Student: The target is the toxin Doc from Eubacteriales, with this sequence: MKYITVDYILKLHARLIRTTGGTSGVRDLEILESSVENSKATFCGQDLYPTIESKCANICFNIIKNHAFVDGNKRTGIYVMLVLLEYNDIKIRFSQNELVNFAIDIASSKIDQENVVNWIKSHEKGTF

The starting nanobody is: QVQLVETGGGLVQPGGSLRLSCAASGFTFKRYFMGWARQVPGKGLEWVSYIDIGGNAYYQSSVKGRFTISRDNAKSTVYLQMNSLKPEDTAVYYCARAGYYGGSYSRRSSKEYWGQGTQVTVSS

Computed backbone of the complex, before any changes:
Amino acid sequence: MKYITVDYILKLHARLIRTTGGTSGVRDLEILESSVENSKATFCGQDLYPTIESKCANICFNIIKNHAFVDGNKRTGIYVMLVLLEYNDIKIRFSQNELVNFAIDIASSKIDQENVVNWIKSHEKGTF
Amino acid sequence: QVQLVETGGGLVQPGGSLRLSCAASGFTFKRYFMGWARQVPGKGLEWVSYIDIGGNAYYQSSVKGRFTISRDNAKSTVYLQMNSLKPEDTAVYYCARAGYYGGSYSRRSSKEYWGQGTQVTVSS
Repeated sequence: MKYITVDYILKLHARLIRTTGGTSGVRDLEILESSVENSKATFCGQDLYPTIESKCANICFNIIKNHAFVDGNKRTGIYVMLVLLEYNDIKIRFSQNELVNFAIDIASSKIDQENVVNWIKSHEKGTF
Repeated sequence: QVQLVETGGGLVQPGGSLRLSCAASGFTFKRYFMGWARQVPGKGLEWVSYIDIGGNAYYQSSVKGRFTISRDNAKSTVYLQMNSLKPEDTAVYYCARAGYYGGSYSRRSSKEYWGQGTQVTVSS
């Protein structure tokens, strides 16, 4: 899987705050680094997140749940996921209403990480 | 030096309960996924459960609903509560620290580490 850098994520977050409002700043840089790195976890010699979709879902979930930023964790987590999917040639389609509802469901804990993976898979175009 | 020490194994009747503990040292415990695997006689090593740094728990289908993993970051300890034990749960249970591979954060890359194991025997 192709990854983006923590520096790129920091720049993405700053842009999101500038354009959509909120308080700037990183609450904990090590938590942000771990949020990306944890998608590479192995256990019993197996990749815990073996698919591109599961890795992207994990990173999104980690950024939102671990609160790496002062503000904008939900927006940043979702946009990082979308950038990573595109960078790895996973084409998804969704309406604006679907994306908003998805973001609300993650933030309110109505869906878990498995449901995030399933949401990605159900919105794929089915081609490389 | 990384050390993982399991305790709480033993002999128990079918339907009984055991609580395994794993004391960890030599690393920043709160930054690592922790988990349990088991070696069933005549079979390979299989994962049982793991818990992420945020406390989210994951279970093998054969133990879901019966086993509960938890962690106490202040004590650097991970637990496995095993309820409704069955003879097929008989195994050596190992505590493990997750590994992390091939990333831009190589100073945090690490291999898996394993404890010595504790025997759990479920028999009449």

Tutor: Every structure and binding outcome here is a prediction from modelling, not a measurement.

Student: Numbering each chain sequentially, which way do the binder mutations R31->Q, Y100->K and R108->N shift affinity?

Tutor: Sharply downward, in the prediction. In the starting design, our baseline, R31 in CDR1 forms a salt bridge with target E30, Y100 in CDR3 lies against target N38 and A41, and R108 has no stable contact. The variant cannot be placed reliably. Losing a charge pair and an aromatic surface may both matter.

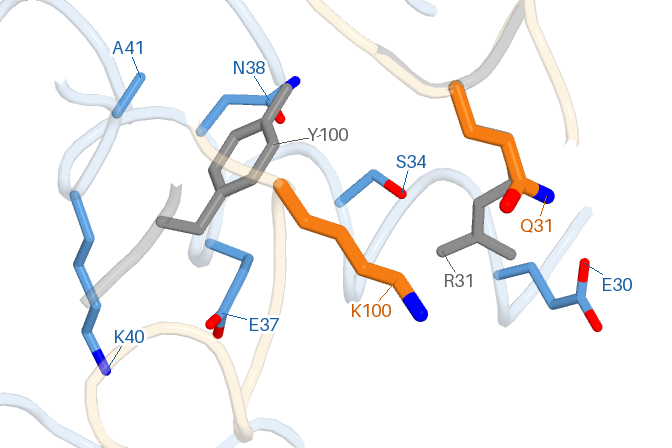
Y100->K and R31->Q are overlaid on the baseline pose near target E30, N38 and A41, with old side chains gray, new ones orange and target residues blue. The close-ups each come from a single predicted structure, whose polar contacts are dashed; the text goes by what most predictions agree on, which may be fewer bonds.

Student: Is G99->S a gain-of-affinity mutation?

Tutor: No, it reduces predicted affinity. G99 in CDR3 shares a backbone-to-backbone hydrogen bond with target T42, which serine only grazes. The binder shifts, losing its Y100 packing and the backbone bond from its Y101 to target K40, despite new contacts elsewhere. Glycine may permit a loop shape that serine disfavors.

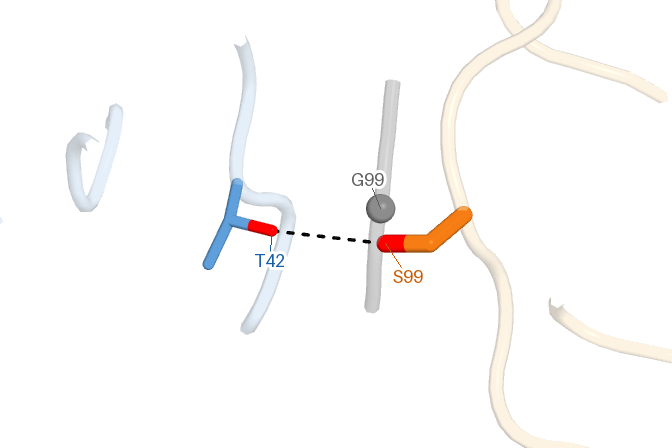
G99->S is shown beside target T42.

Student: What do R31->L, A98->Y and R108->N do to the interaction?

Tutor: They are predicted to loosen it greatly, leaving no dependable pose. Leucine cannot keep the salt bridge to target E30, and tyrosine adds bulk where A98 in CDR3 just brushes target T42 and F43. This step isolates neither effect.

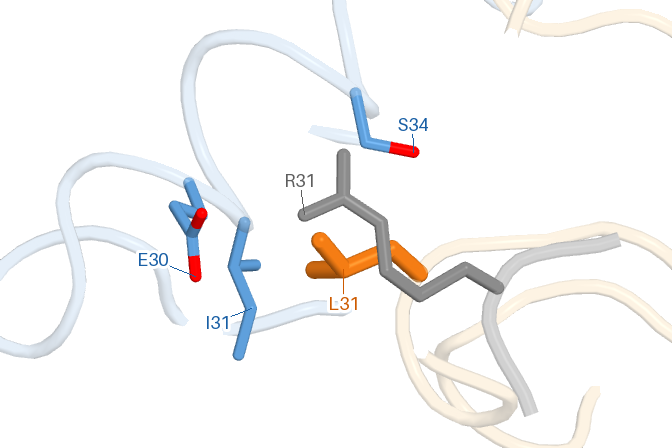
R31->L is shown with target E30, I31 and S34.

Student: How do you rate F33->Y, G99->Y and E112->Y?

Tutor: Very harmful to modelled binding, with no clear docking position. F33 in CDR1 rests against target N38, A41, L48 and Y49. E112 in CDR3 hydrogen-bonds to target T42 and the backbone of F43, C44 and G45. Tyrosine probably cannot reproduce that carboxylate's network, and the glycine beside target T42 goes too.

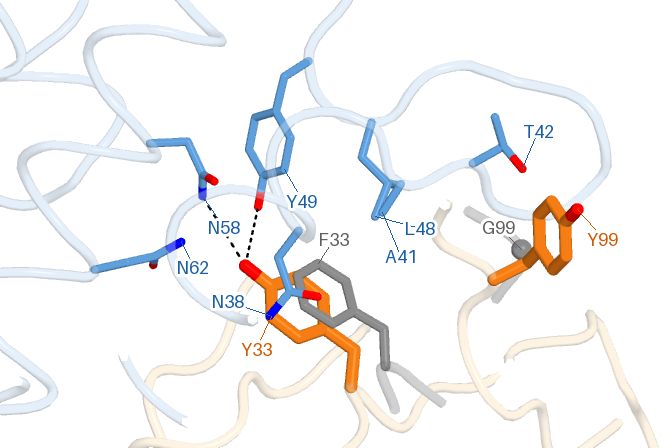
F33->Y and G99->Y are shown with target N38, A41, T42, L48 and Y49.

Student: Do F33->W, G99->Y and E112->Y undermine what the baseline does well?

Tutor: Yes, predicted binding suffers badly, and again no trustworthy pose emerges. Tryptophan in place of tyrosine at binder position 33 does not rescue the combination. The two shared mutations could be responsible, or both larger rings may fit poorly.

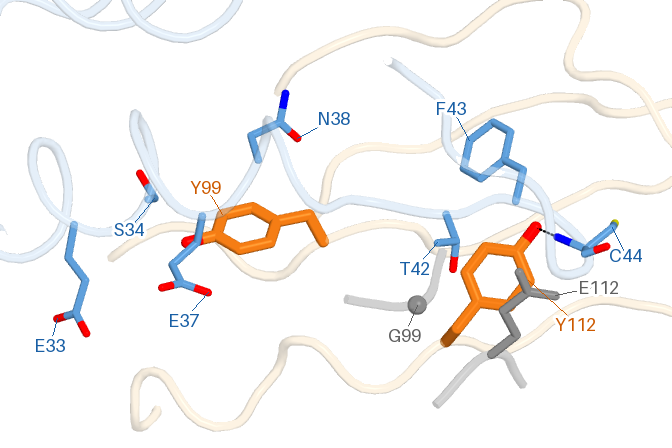
E112->Y and G99->Y are shown with target residues including T42, F43 and C44.

Student: Does S104->I cost us anything?

Tutor: No, it gains predicted binding and becomes the baseline. S104 in CDR3 hardly reaches target K40, whereas isoleucine nestles against target Y3, E37 and K40. Its branched hydrocarbon plausibly suits the aromatic ring and the carbon stems of those charged side chains. Elsewhere, binder K30 and R31 gain salt bridges to target D28 and E37 respectively, and binder Y50 meets target F43.

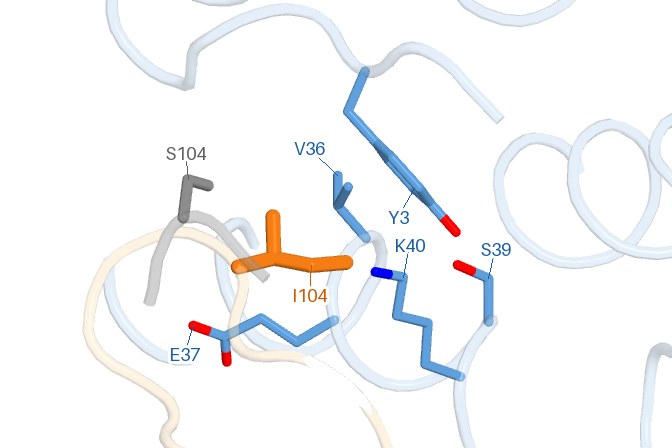
S104->I is shown with target Y3, V36, E37 and K40.

Student: In which direction do G99->S, Y100->R and G102->R move affinity?

Tutor: A steep drop is expected. S99 hydrogen-bonds to target T42, but the backbone pairing is gone. Y100 had packed against target N38 and A41 and hydrogen-bonded to N38, while both new arginines merely skim the surface. The binder shifts and loses its salt bridges to target D28 and E37, suggesting that disturbing CDR3 affects CDR1 too.

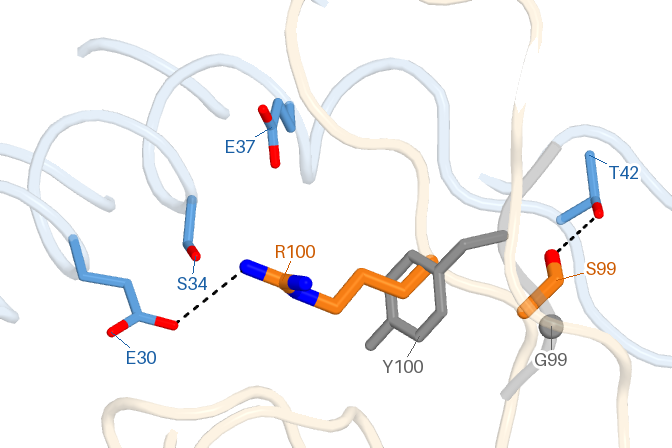
Y100->R and G99->S are shown near target E30, S34, E37 and T42, with the old binder overlaid on the new pose.

Student: Do K30->R, R31->A and G54->N raise affinity?

Tutor: No, computed affinity falls. R30 keeps the bridge to target D28, and N54 in CDR2 gains contacts with target F61 and N62. But alanine gives up R31's hydrogen bond to target S34 and salt bridge to E37, and binder I104 loses its packing against target Y3 and E37. The losses apparently outweigh the additions.

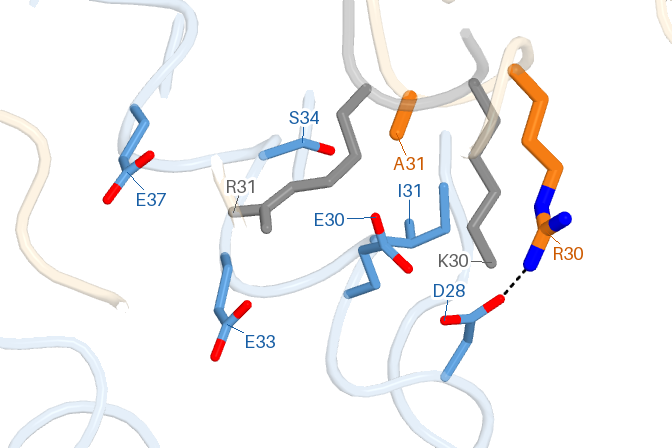
R31->A and K30->R are shown with target D28, I31, S34 and E37.

Student: What does G99->S alone do, now that the baseline carries I104?

Tutor: It loosens the predicted interaction severely. Glycine's backbone had hydrogen-bonded to target T42, and the variant finds no convincing placement. Serine hurts in both backgrounds, supporting the inference that this position needs glycine's flexibility or small size.

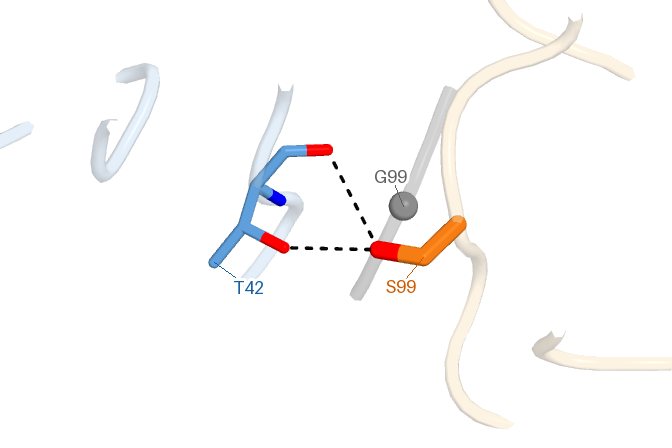
G99->S is shown next to target T42.

Student: How would you rate F33->V, Y101->S and G102->R?

Tutor: Beneficial, by the prediction, and all three enter the baseline. Valine gives up most of F33's packing, and serine loses Y101's contacts with target K40, D47 and K55. However, R102 now makes a backbone hydrogen bond to target K40, and D52 in CDR2 gains hydrogen bonds to target Y49 and N58, although binder R31 loses its bridge to target E37. Removing two rings may let CDR2 settle better, but no single mutation can take the credit.

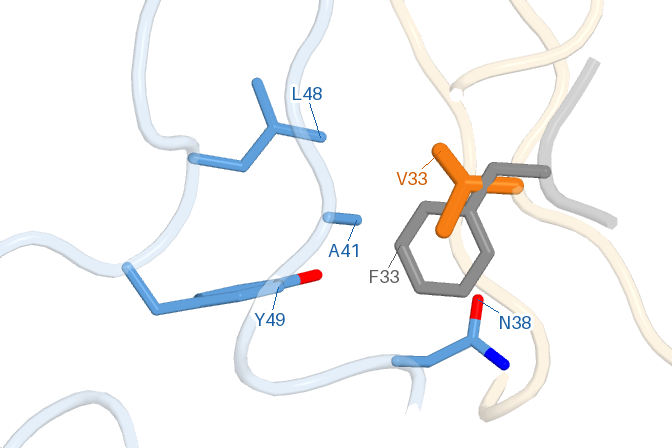
F33->V is shown with target N38, A41, L48 and Y49.

Student: Does G54->N undermine this baseline?

Tutor: Yes, modelled binding is much weaker. G54 in CDR2 hydrogen-bonds through its backbone to target N62. Asparagine also bonds to N62 and reaches target K65, but binder K30, R31 and D52 lose their bonds to target D28, S34 and N58 respectively. Fitting a side chain here seems to unsettle the surrounding loops.

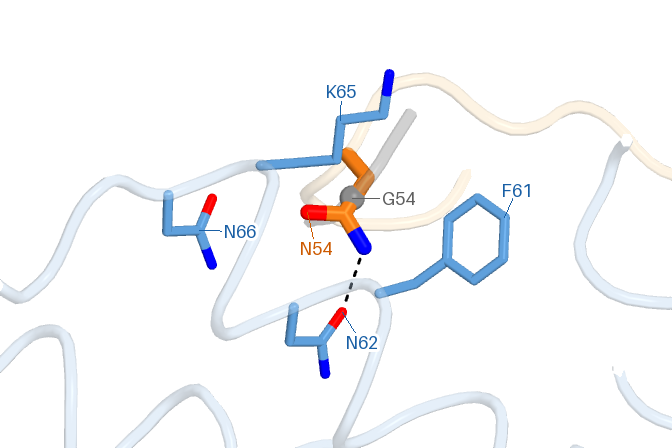
G54->N is shown with target F61, N62, K65 and N66.

Student: Is there a cost to N56->F, A98->Q and G99->H?

Tutor: Yes, a large loss of predicted binding. F56 in CDR2 stays against target F61 but loses N56's hydrogen bond to the backbone of target Q113. H99 keeps the backbone pairing with target T42. Q98 bonds to the backbone of target F43, while binder E112 loses its bonds to that backbone and to T42, so glutamine may be competing with it.

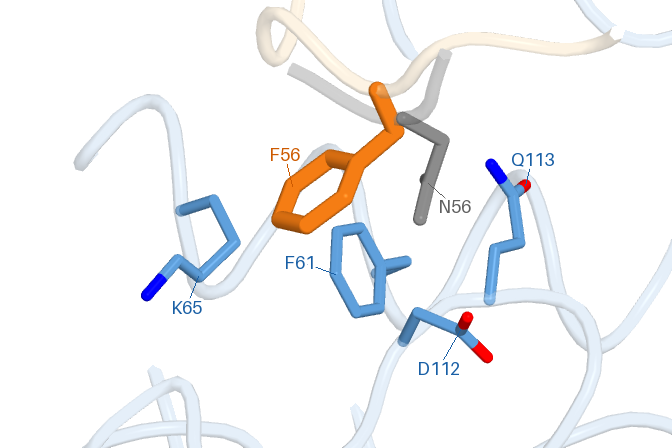
N56->F is shown with target F61, K65, D112 and Q113.

Student: Which way does G35->K shift affinity?

Tutor: Far downward, as modelled. G35 in CDR1 scarcely meets target F43. Lysine packs against that ring, but binder Y50 and A96 lose their hold on it, and binder E112 loses its bond to target T42. The space left by glycine probably helps accommodate the ring.

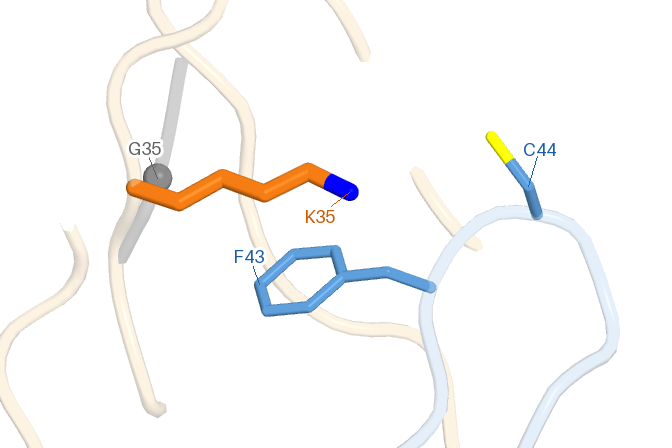
G35->K is shown with target F43 and C44.

Student: Is Y58->F a gain in affinity?

Tutor: No, predicted affinity declines. Either ring at this CDR2 position lies against target Q113, and binder Y100 loses its packing on target K40. These contacts do not readily explain why the hydroxyl matters.

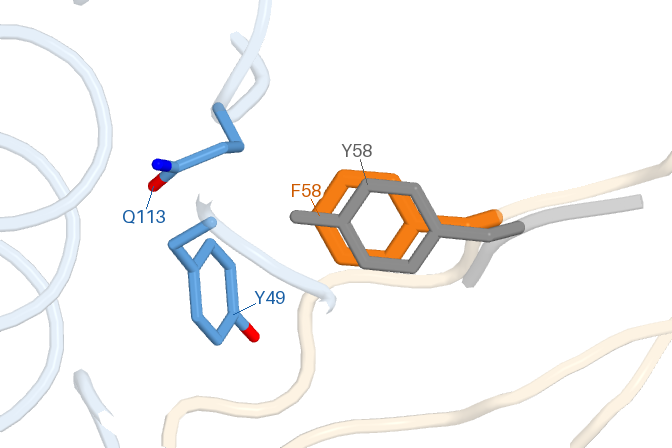
Y58->F is shown with target Y49 and Q113.

Student: What happens to the interaction with G54->R, G99->V and Y105->F?

Tutor: It is expected to loosen drastically, and the pose becomes uncertain. The glycines whose backbones bond to target N62 and T42 both acquire bulk, while Y105 in CDR3 loses the hydroxyl that can bond to the backbone of target I4. Any of these could contribute.

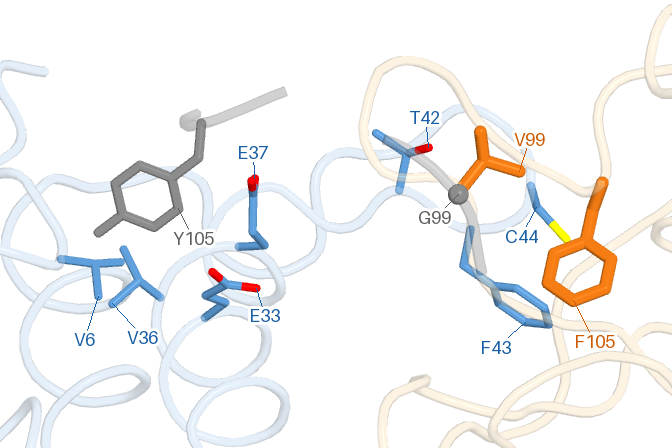
Y105->F and G99->V are overlaid on the baseline pose near target V6, E33, E37 and T42.

Student: How do Y50->V, Y58->T and A96->Y rate?

Tutor: Harmful to predicted binding. In CDR2, V50 keeps Y50's contact with target L48 but not F43, and T58 no longer holds target Q113. In CDR3, Y96 meets target F43, as alanine already did. Other contacts come and go, and the added ring apparently fails to make up for the two removed.

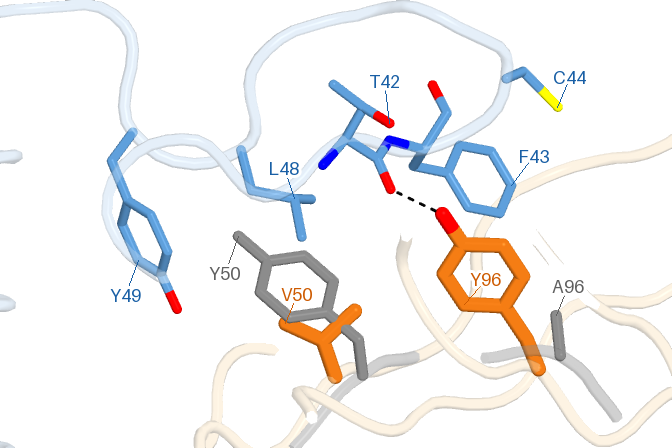
Y50->V and A96->Y are shown with target F43, C44, L48 and Y49.

Student: Does Y105->F alone undermine the baseline?

Tutor: Yes, computed binding weakens. Phenylalanine stays against target V6, E33 and E37, but loses the hydrogen bond to target I4 and the packing on T5 and V36. CDR2 also loses hydrogen bonds. The hydroxyl probably anchors the ring in place.

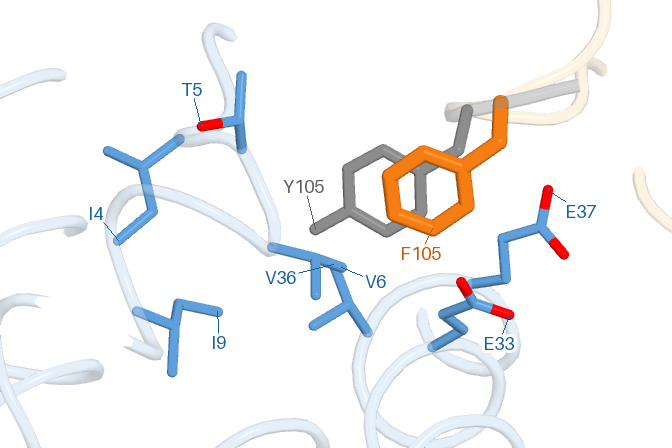
Y105->F is shown with target I4, T5, V6, E33, V36 and E37.

Student: Which design is best overall?

Tutor: The one carrying S104->I, F33->V, Y101->S and G102->R. It is predicted to bind far better than the start, with a confidently modelled interface. Its sequence is: QVQLVETGGGLVQPGGSLRLSCAASGFTFKRYVMGWARQVPGKGLEWVSYIDIGGNAYYQSSVKGRFTISRDNAKSTVYLQMNSLKPEDTAVYYCARAGYSRGIYSRRSSKEYWGQGTQVTVSS

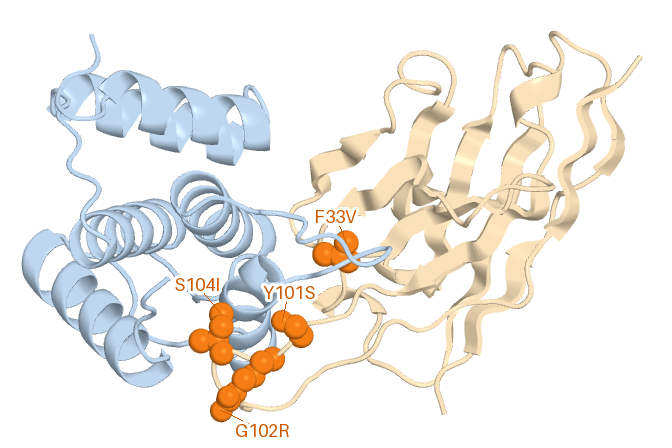
The whole final complex shows the target in pale blue and the binder in pale orange, with side chains that differ from the start as orange spheres.

Student: What does this target want from a binder?

Tutor: The predictions favor a close fit around the target loop from T42 to G45. Binder G99 supplies backbone pairing, and E112 a carboxylate for hydrogen bonds, though E112 is only ever changed alongside other residues. Binder W47, Y50, A96 and W114 surround target F43 with mostly aromatic surface, and G35 appears to leave it room.

Around target V36 and E37, they favor a hydrophobic side chain such as isoleucine at binder position 104 and tyrosine, hydroxyl included, at 105. In CDR1, positive charges at 30 and 31 complement target D28 and E30. In CDR2, polar D52 and N56 supply hydrogen bonds, with glycine preferred at 54 and tyrosine at 58. Smaller residues at binder positions 33 and 101 are favored as a package with R102.

The predictions argue against adding side chains at binder glycines 35, 54 and 99, or removing the hydroxyls at 58 and 105. A new local contact often comes at the expense of established ones elsewhere.